# Fitting a minibinder to a mycobacterial TetR regulator

Let's start with a phenylalanine. It sat near the end of a target helix, just ahead of a serine-proline turn, offering a binder both an aromatic ring and a backbone to hydrogen-bond with. Our target was a TetR family transcriptional regulator from Mycobacteriaceae, and our binder was a 75-residue miniprotein.

The target: MLLELLRIDEARLAAELSRFLDGPHDLPAVLHETVRLVLELESRWGAKLFRDVVGLYFSPTRPEEEQWAQHQTFVLLAAEIERSRHRGELYDDTDCYDGAAFFLVGLYALLTSYRDIGPERESVLRRFVKSTVRSLQPQG

The starting binder: SSSSSRESLLSIVKRLAKRVREFARKDGNSFNARIARALLRRFDRATRNDDPDIDTLFFFLVPLSFFLAFASRRR

The predicted pose of the binder on its target:
């Protein structure tokens, strides 16, 4: 029951991201939108539940279908990174799944480390997006 | 002083990366092992030809530490 409700909210996040991708965007905008959507999910669940769910997804005993639900957002990000690479906007040897994995794991790790909403958290998330973009785009 | 701080952070992140690499080698093709390899490839790329700055190293420290705390533990 609880996990089904969490899957519904995660599917809504992926659907919102997919709709954002249908409009004009660049890679930095996609990464910022992903942060916004995950922050909305954290706000909806509350900090304690959000941290518990994130820990569950990385547990070695996690069921395979639980990993699948998280894959929707991962797949969307990987596909967008690949499209950006194909357009010549990224380093030619960019691996789209490595980039998406780094960003999502990094984002969840930062949110569980910086639990207090405030300027320090906002600053570290902004710096994380900037750092991720620099690692993918030659000279910006 | 900032160069010394960066070198200390690099040493810490390299030790974390070594532990994650051992996990990925041992755990085969699980989802967590694939994630570990993705993180490690990003780290290797970031350190291959450049001296990564403090922010870059910090953004590897956090996910590698998180991964070891949650993904690699057996108990």
């Amino acid at each position: 029951m609880l996990l089904e409700l969490l899957r519904i909210d995660e599917a809504r996040l992926a659907a919102e991201l997919s709709r954002f991708l249908d409009g004009p965007h660049d890679l930095p905008a996609v990464l910022h939108e992903t942060v916004r959507l995950v922050l909305e999910l954290e706000s909806r669940w509350g900090a304690k539940l959000f941290r518990d769910v994130v820990g569950l997804y990385f547990s070695p005993t996690r069921p395979e279908e639980e990993q699948w639900a998280q894959h929707q957002t991962f797949v969307l990000l990987a596909a967008e990174i690949e499209r950006s690479r194909h357009r010549g906007e990224l380093y030619d040897d960019t691996d789209c799944y490595d980039g998406a994995a780094f960003f999502l794991v990094g984002l969840y790790a930062l949110l569980t480390s910086y639990r207090d909403i405030g300027p320090e958290r906002e600053s570290v998330l902004r710096r994380f997006v900037k750092s991720t973009v620099r690692s993918l785009q030659p000279q910006g | 002083s900032s160069s010394s701080s960066r070198e200390s952070l690099l040493s810490i992140v390299k030790r974390l990366a070594k532990r994650v690499r051992e996990f990925a080698r041992k755990d085969g093709n699980s989802f967590n092992a694939r994630i570990a390899r993705a993180l490690l490839r990003r780290f290797d790329r970031a350190t291959r030809n450049d001296d990564p700055d403090i922010d870059t190293l910090f953004f590897f420290l956090v996910p590698l530490s998180f991964f070891l705390a949650f993904a690699s533990r057996r108990r």

Everything you will see was computed rather than measured: we judged binding by predicting each complex and scoring its interface.

That phenylalanine was the target's Phe58. Nearby lay a largely nonpolar surface including Phe102, Val105, Ala109 and Leu110, bordered by charged residues such as Asp98 and Arg127. The binder faced it with its second and third helices. A script chose the substitutions, all in the binder, and each trial was compared with the baseline, the best design up to then.

## Trial 1: Phe66Arg

Phe66Arg came out far behind in the prediction. The original ring, on helix 3, lay against the target's Val54, Phe58 and Ala109. With arginine, the binder had no reliable placement, probably because a charge was poorly suited to those nonpolar neighbours.

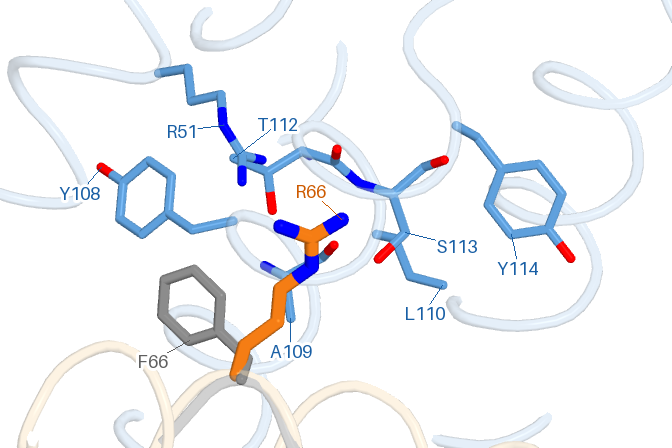
Phe66Arg overlaid on the earlier pose near target Tyr108, Ala109 and Thr112, with the old side chain gray, the new one orange and target residues blue. These views use one predicted model apiece and draw its polar contacts as dashes; only those that persist from model to model count as bonds in the text.

## Trial 2: Asn32Pro

Asn32Pro scored below the baseline. On helix 2, the asparagine had hydrogen-bonded to the backbone of the target's Phe58, whereas proline only grazed Phe58, Ser59 and Pro60. Proline cannot donate a hydrogen bond, which plausibly explains the cost.

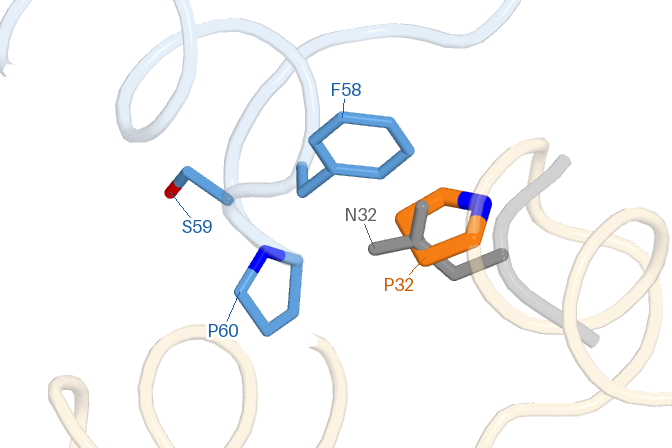
Asn32Pro beside target Phe58, Ser59 and Pro60.

## Trial 3: Gly28Pro

With Gly28Pro, the modelled interface deteriorated sharply. Neither residue at this loop position made lasting contact with the target, yet the binder's Pro63 lost its contact with target Val105. The contacts hardly explain so large a drop. Perhaps the loop needed a backbone shape that glycine allows and proline forbids.

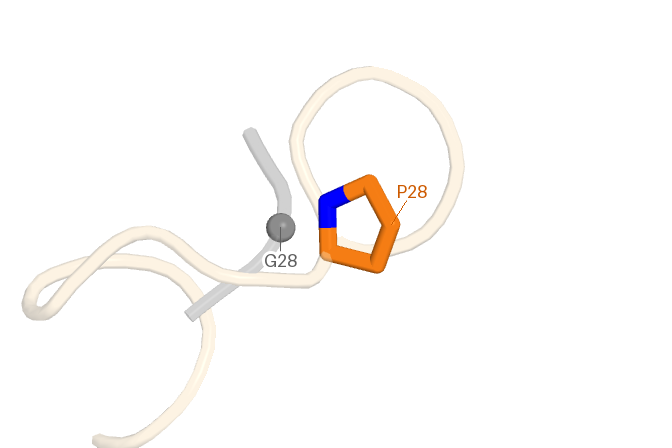
Gly28Pro, with no target residue near enough to draw.

## Trial 4: Phe31Trp and Phe66Leu

Together, Phe31Trp and Phe66Leu underperformed badly in silico, leaving no dependable docking arrangement. Phe31, on helix 2, had rested on the target's Gln67. Tryptophan may have been too bulky there, or leucine too small to replace the ring at 66; we could not separate the two.

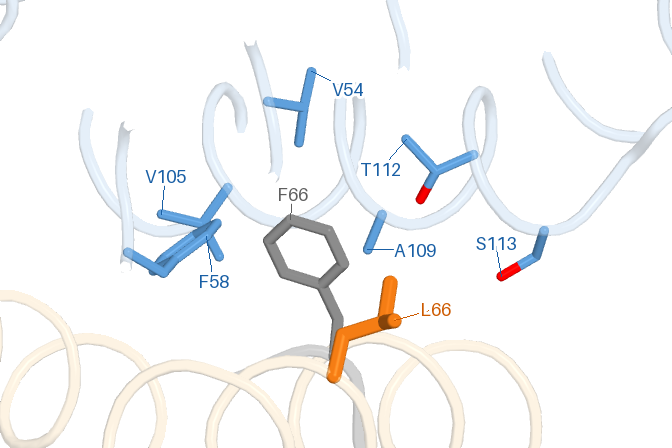
Phe66Leu among target Val54, Phe58 and Ala109.

## Trial 5: Phe31Glu and Asp55Glu

The pairing of Phe31Glu and Asp55Glu came out ahead in the prediction. Look at position 31. Where phenylalanine had simply leaned on the target's Gln67, glutamate formed a salt bridge with Arg62, hydrogen-bonded to the backbone of Trp68 and Ala69, and packed against Gln67 and Trp68. Backbone amides make good partners for a carboxylate.

On helix 3, the longer Glu55 kept the salt bridge to target Arg127 and also lay against that residue. The binder's Asn32 and Phe70 picked up packing with target Phe58. Neither substitution was tested alone, so they shared the credit, and both entered the baseline.

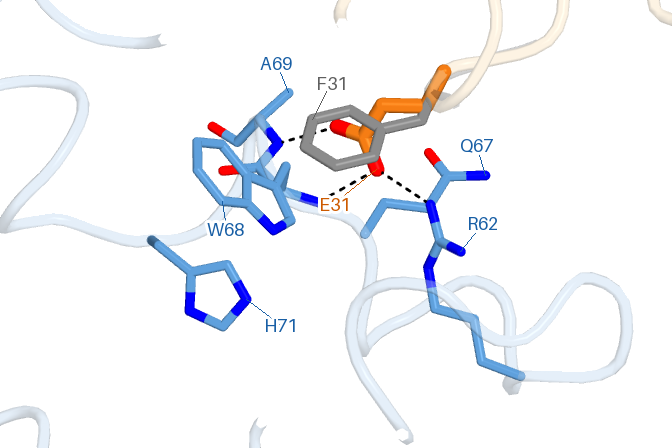
Phe31Glu with target Arg62, Gln67, Trp68 and Ala69.

## Trial 6: Ile35Leu and Ala38His

Ile35Leu with Ala38His scored far below the new baseline. On helix 2, Ile35 had touched the target's Trp68, while Ala38 sat against Tyr97 and Asp98. The variant found no convincing pose. Histidine may have crowded a space suited to alanine, although leucine's different branching could also have mattered.

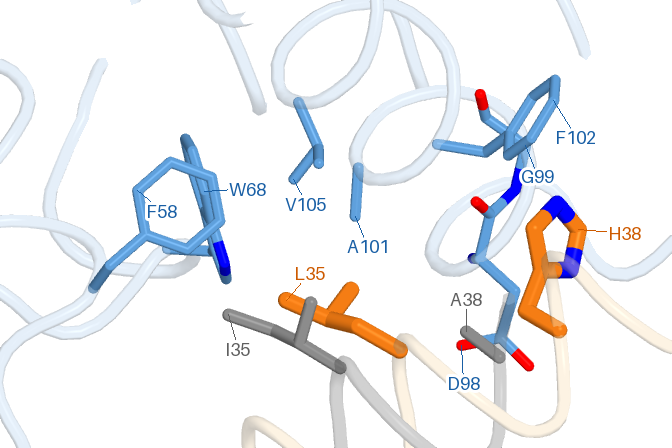
Ala38His and Ile35Leu near target Trp68, Asp98 and Ala101.

## Trial 7: Leu39Met and Phe70Trp

When Leu39Met joined Phe70Trp, the modelled interface deteriorated greatly. Leu39, on helix 2, had met the target's Phe102 and Val105, and Phe70, on helix 3, had met Phe58. Both replacements were hydrophobic, yet the binder's placement became uncertain, suggesting that shape mattered as well as greasiness.

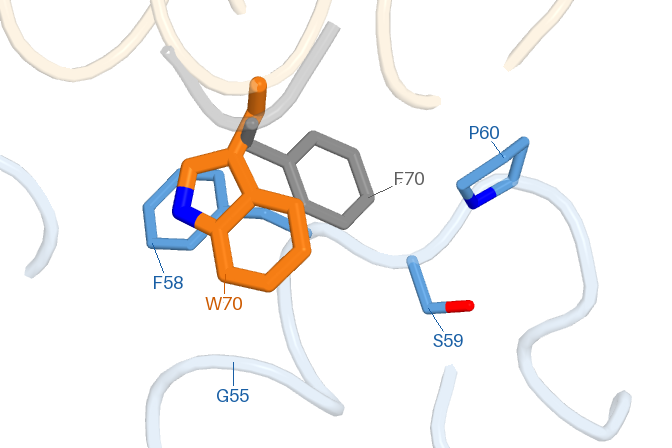
Phe70Trp beside target Gly55, Phe58 and Pro60.

## Trial 8: Phe66Asn and Phe70Val

Phe66Asn plus Phe70Val fell well behind in the prediction, with no trustworthy pose. Both rings had contacted the target's Phe58, and in this baseline Phe66 also reached Val54, Ala109 and Thr112. Shrinking both, and making one polar, presumably left that patch poorly covered.

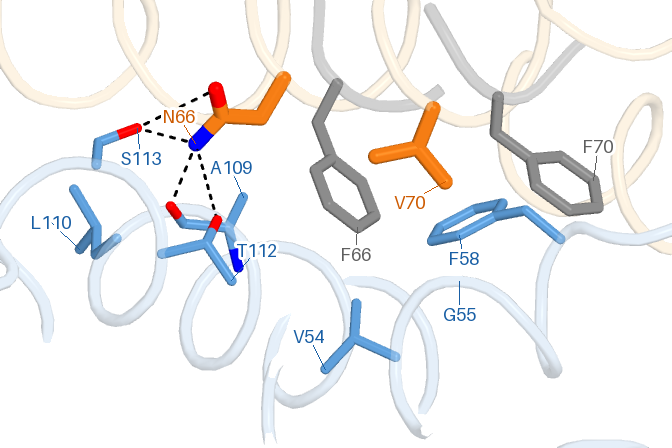
Phe66Asn and Phe70Val facing target Val54, Phe58 and Ala109.

## Trial 9: Asn32Arg, Ala38Leu and Glu55Met

The combination of Asn32Arg, Ala38Leu and Glu55Met underperformed heavily in silico, and its position on the target was unresolved. It replaced the asparagine bonded to target Phe58, enlarged the alanine beside Tyr97 and Asp98, and removed the charge paired with Arg127. Any of these could have contributed.

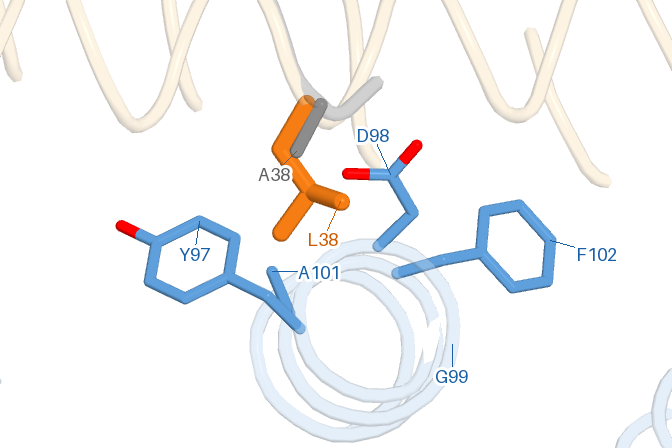
Ala38Leu overlaid on the earlier pose near target Tyr97, Asp98 and Ala101.

## Trial 10: Asn32Arg, Arg45Asn and Phe59Tyr

Asn32Arg, now with Arg45Asn and Phe59Tyr, scored far below the baseline and gave no credible pose. Arg45, on helix 2, had formed a salt bridge with the target's Asp93. Phe59, on helix 3, had nestled among target Leu110, Val124, Arg127, Phe128 and Ser131. An added hydroxyl might fit that pocket poorly, but the accompanying substitutions left this unproven.

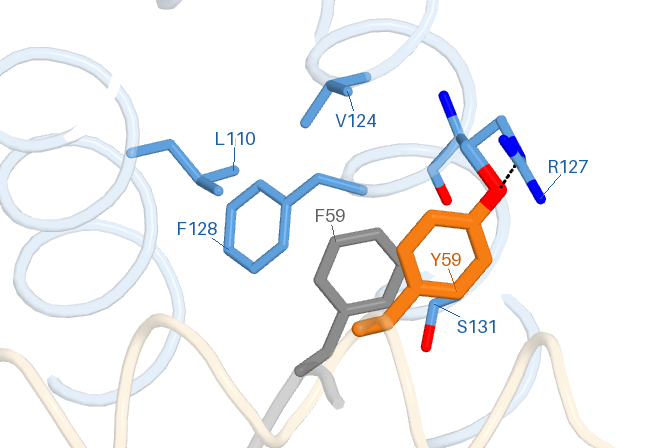
Phe59Tyr among target Leu110, Val124, Arg127, Phe128 and Ser131.

## Trial 11: Arg42Asp, Glu55Asp and Phe66Lys

Under Arg42Asp, Glu55Asp and Phe66Lys, the modelled interface deteriorated severely, and no pose could be trusted. Arg42, on helix 2, had packed against the target's Asp98 and Phe102 and hydrogen-bonded to Ser135. Aspartate there might have been repelled by Asp98. Meanwhile, lysine brought charge to the nonpolar site at 66, and position 55 returned to its shorter acid.

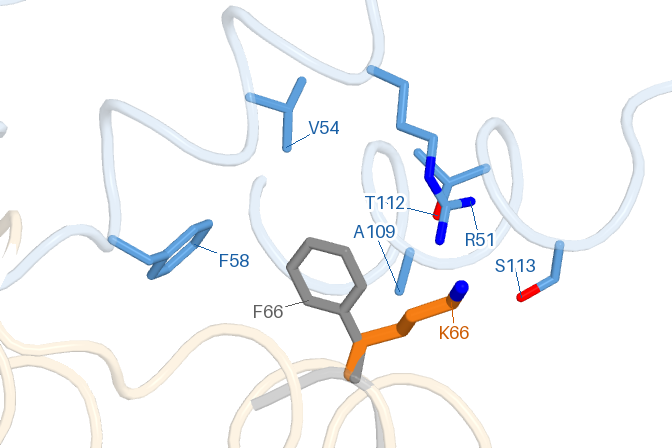
Phe66Lys overlaid on the earlier pose near target Val54, Phe58 and Ala109.

## Trial 12: Phe66Glu

On its own, Phe66Glu came out far behind in the prediction. The ring's packing around target Phe58 and Ala109 gave way to an unsettled complex, just as with arginine. Since either charge had this effect, the likely problem was replacing a broad nonpolar surface with a group that prefers water.

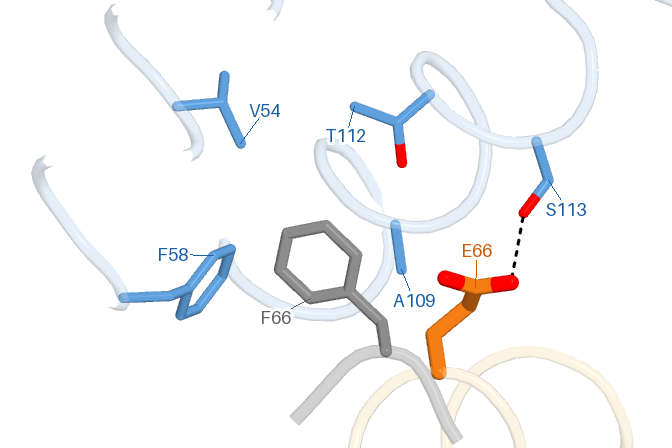
Phe66Glu among target Val54, Phe58, Ala109 and Thr112.

## Trial 13: Arg34Tyr, Arg45Lys and Phe70Lys

Arg34Tyr, Arg45Lys and Phe70Lys together underperformed by a wide margin in silico. Lys45 preserved the salt bridge to the target's Asp93, and Lys70 still touched Phe58. On helix 2, however, Tyr34 only brushed the Tyr97 against which arginine had packed.

Elsewhere, the binder's Asn32, Ala38 and Phe66 lost packing with target Phe58, Tyr97 and Thr112 respectively, though Pro63 gained target Phe102. This suggested a general loosening, with no single culprit.

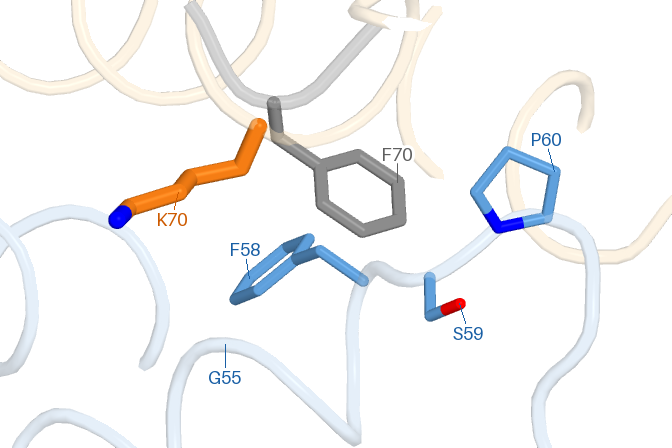
Phe70Lys beside target Gly55, Phe58 and Pro60.

## Trial 14: Arg41Lys, Val62Ile and Phe66Lys

The set Arg41Lys, Val62Ile and Phe66Lys scored far below the baseline, without a well-defined placement. Arg41, on helix 2, had paired with the target's Asp98, and Val62, on helix 3, had packed against Ala109 and Leu110. Those two substitutions were conservative, so given the earlier single substitutions, the charge at 66 was the natural suspect.

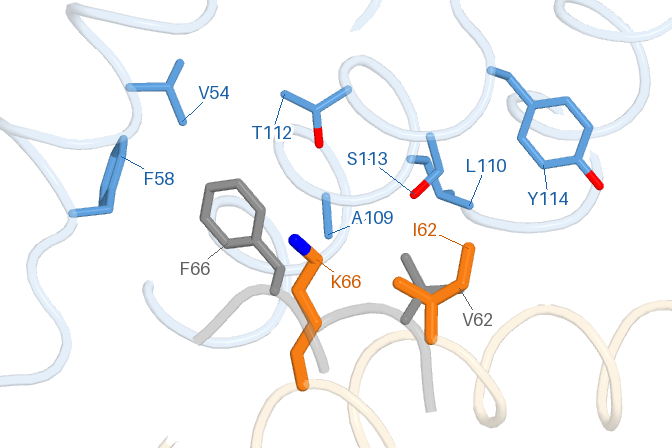
Phe66Lys and Val62Ile near target Phe58, Ala109 and Leu110.

## Trial 15: Leu39Phe, Arg42Leu and Phe66Leu

With Leu39Phe, Arg42Leu and Phe66Leu, the design landed far behind in the prediction. Phe39 retained the target's Phe102 and Val105, while Leu42 retained Asp98 and Phe102 but lacked the hydrogen bonds to Ser135. Leu66 kept Ala109 and shifted toward Leu110 and Ser113, leaving Val54, Phe58 and Thr112.

The binder's Phe59 also lost target Leu110, among other gains and losses. Leucine at 66 apparently could not span the ring's patch, though its share of the decline was unknown.

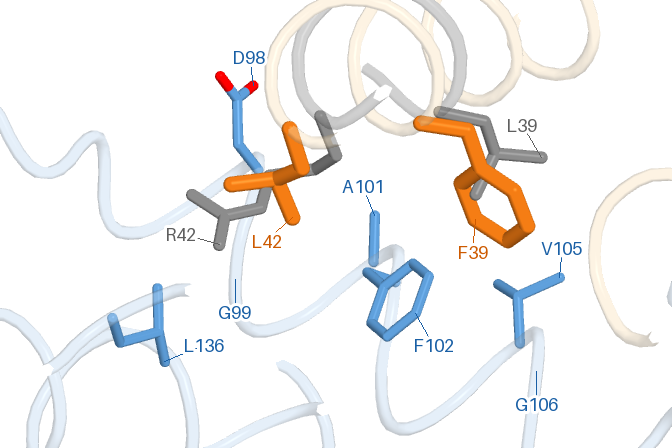
Arg42Leu and Leu39Phe facing target Asp98, Phe102 and Val105.

## Trial 16: Arg42Ile

Arg42Ile outperformed the baseline in silico and was carried forward. Isoleucine gave up the hydrogen bonds to the target's Ser135 but still packed against Asp98 and Phe102. The binder's Pro63 gained contact with Phe102, while Asn32 lost its packing on target Phe58.

Why might giving up hydrogen bonds help? A compact hydrophobic side chain may cover Phe102 more economically than a flexible, charged one. Leucine had made similar contacts in the previous trial, but its companions obscured its effect.

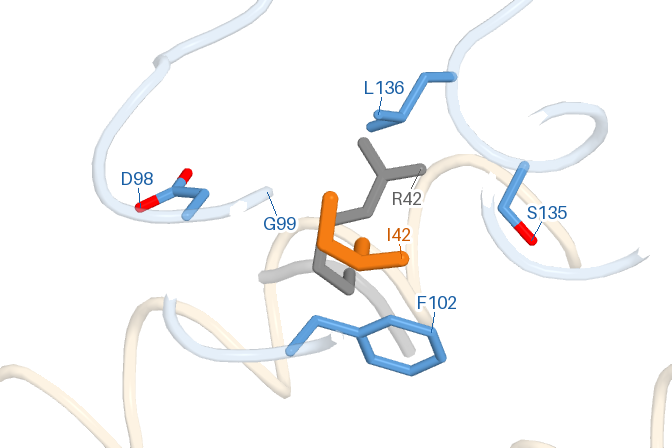
Arg42Ile with target Asp98, Phe102 and Ser135.

## Trial 17: Ala38Ser, Asp50Gly and Phe70Gln

With Ala38Ser, Asp50Gly and Phe70Gln, the modelled interface improved, and all three joined the baseline. Serine stayed small and added a hydrogen bond to the target's Asp98, though alanine's packing on Tyr97 disappeared. The binder's Glu31 gained a hydrogen bond to that tyrosine.

Gln70 kept the contact with target Phe58 but not with Gly55, so an aromatic ring appeared dispensable there. Loop position 50 had no persistent target contact before or after. The serine offered an appealing explanation, but no variant isolated it.

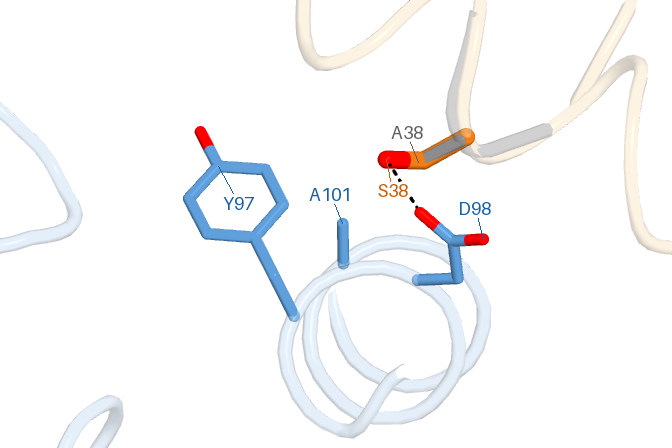
Ala38Ser beside target Tyr97, Asp98 and Ala101.

## Trial 18: Phe59Met, Phe66Arg and Phe67Trp

Phe59Met, Phe66Arg and Phe67Trp scored far below that baseline, and the complex had no reliable arrangement. These substitutions disturbed helix 3 at the pocket by target Leu110 and Phe128 and at the patch around target Phe58, which Phe67 also touched. Arginine at 66 had been damaging alone, so we learned little about the other two.

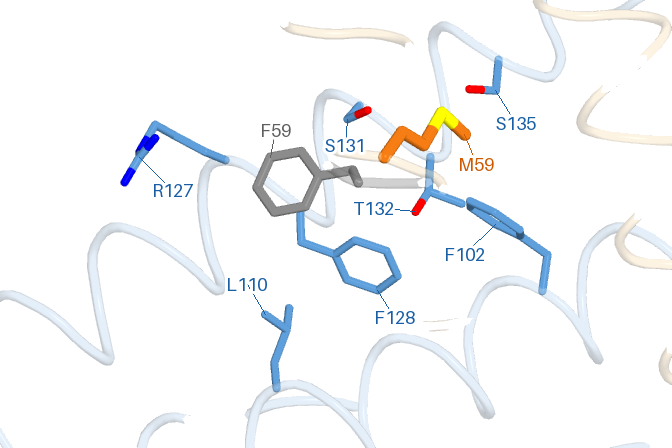
Phe59Met overlaid on the earlier pose near target Leu110, Arg127 and Phe128.

## Trial 19: Ser38Ala, Phe66Val and Arg73Ala

Ser38Ala with Phe66Val and Arg73Ala underperformed markedly in silico. Ala38 regained the target's Tyr97 but could not hydrogen-bond to Asp98, and loop position 73 lost a faint touch on Pro60. Where Phe66 had spanned target Val54, Phe58, Tyr108, Ala109 and Thr112, valine reached only Ala109.

The binder's Pro63 also traded target Phe102 and Val105 for Gly106, and Glu31 lost its bond to Tyr97. An underfilled site at 66 was a plausible cause, though not an isolated one.

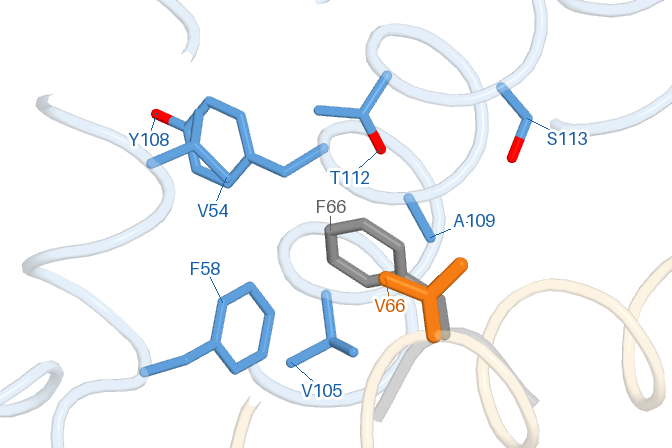
Phe66Val among target Val54, Phe58, Tyr108 and Ala109.

## Phe31Glu, Ala38Ser, Arg42Ile, Asp50Gly, Asp55Glu and Phe70Gln together

The best design came from trial 17 and carried these six substitutions. It scored far above the starting binder, with a confidently predicted interface.

Its sequence: SSSSSRESLLSIVKRLAKRVREFARKDGNSENARIARSLLRIFDRATRNGDPDIETLFFFLVPLSFFLAQASRRR

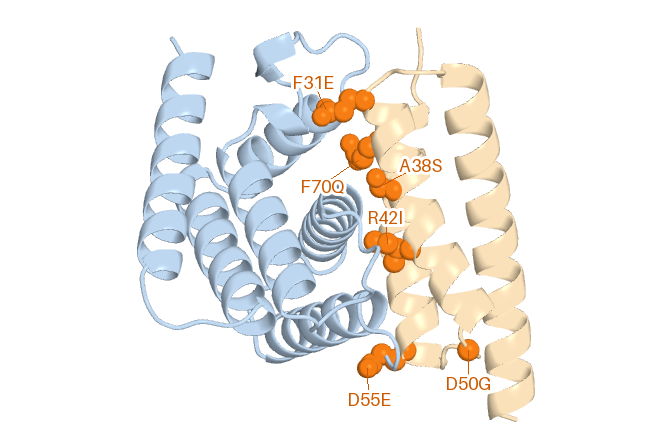
The final complex, with the target pale blue, the binder pale orange and side chains that differ from the start as orange spheres.

## What this target wanted

So what should you take away? The predictions favored a hydrophobic core, with the binder's Phe66 spread across the patch around target Phe58 and Ala109. Every variant that replaced it fell far behind, although only the arginine and glutamate replacements were tested alone. The binder's Phe59 filled the pocket by target Leu110 and Phe128, while Leu39, Ile42, Phe60 and Pro63 gathered around target Phe102. At 42, isoleucine was preferred to arginine.

Around that core, the models favored matched polar partners: Glu31 for the target's Arg62 and the Trp68 and Ala69 backbone, Asn32 for the Phe58 backbone, and Glu55 for Arg127. Facing the target's acids, the best design used a small Ser38 and a positive Arg41 at Asp98, and Arg45 at Asp93. Position 70 accommodated glutamine.

The predictions argued against charge at binder position 66 and proline at 28 or 32. More tentatively, since the evidence came from combinations, they discouraged smaller side chains at 66, bulk at 38 and replacing Phe59. Whether any of these designs really binds remains a question for experiment.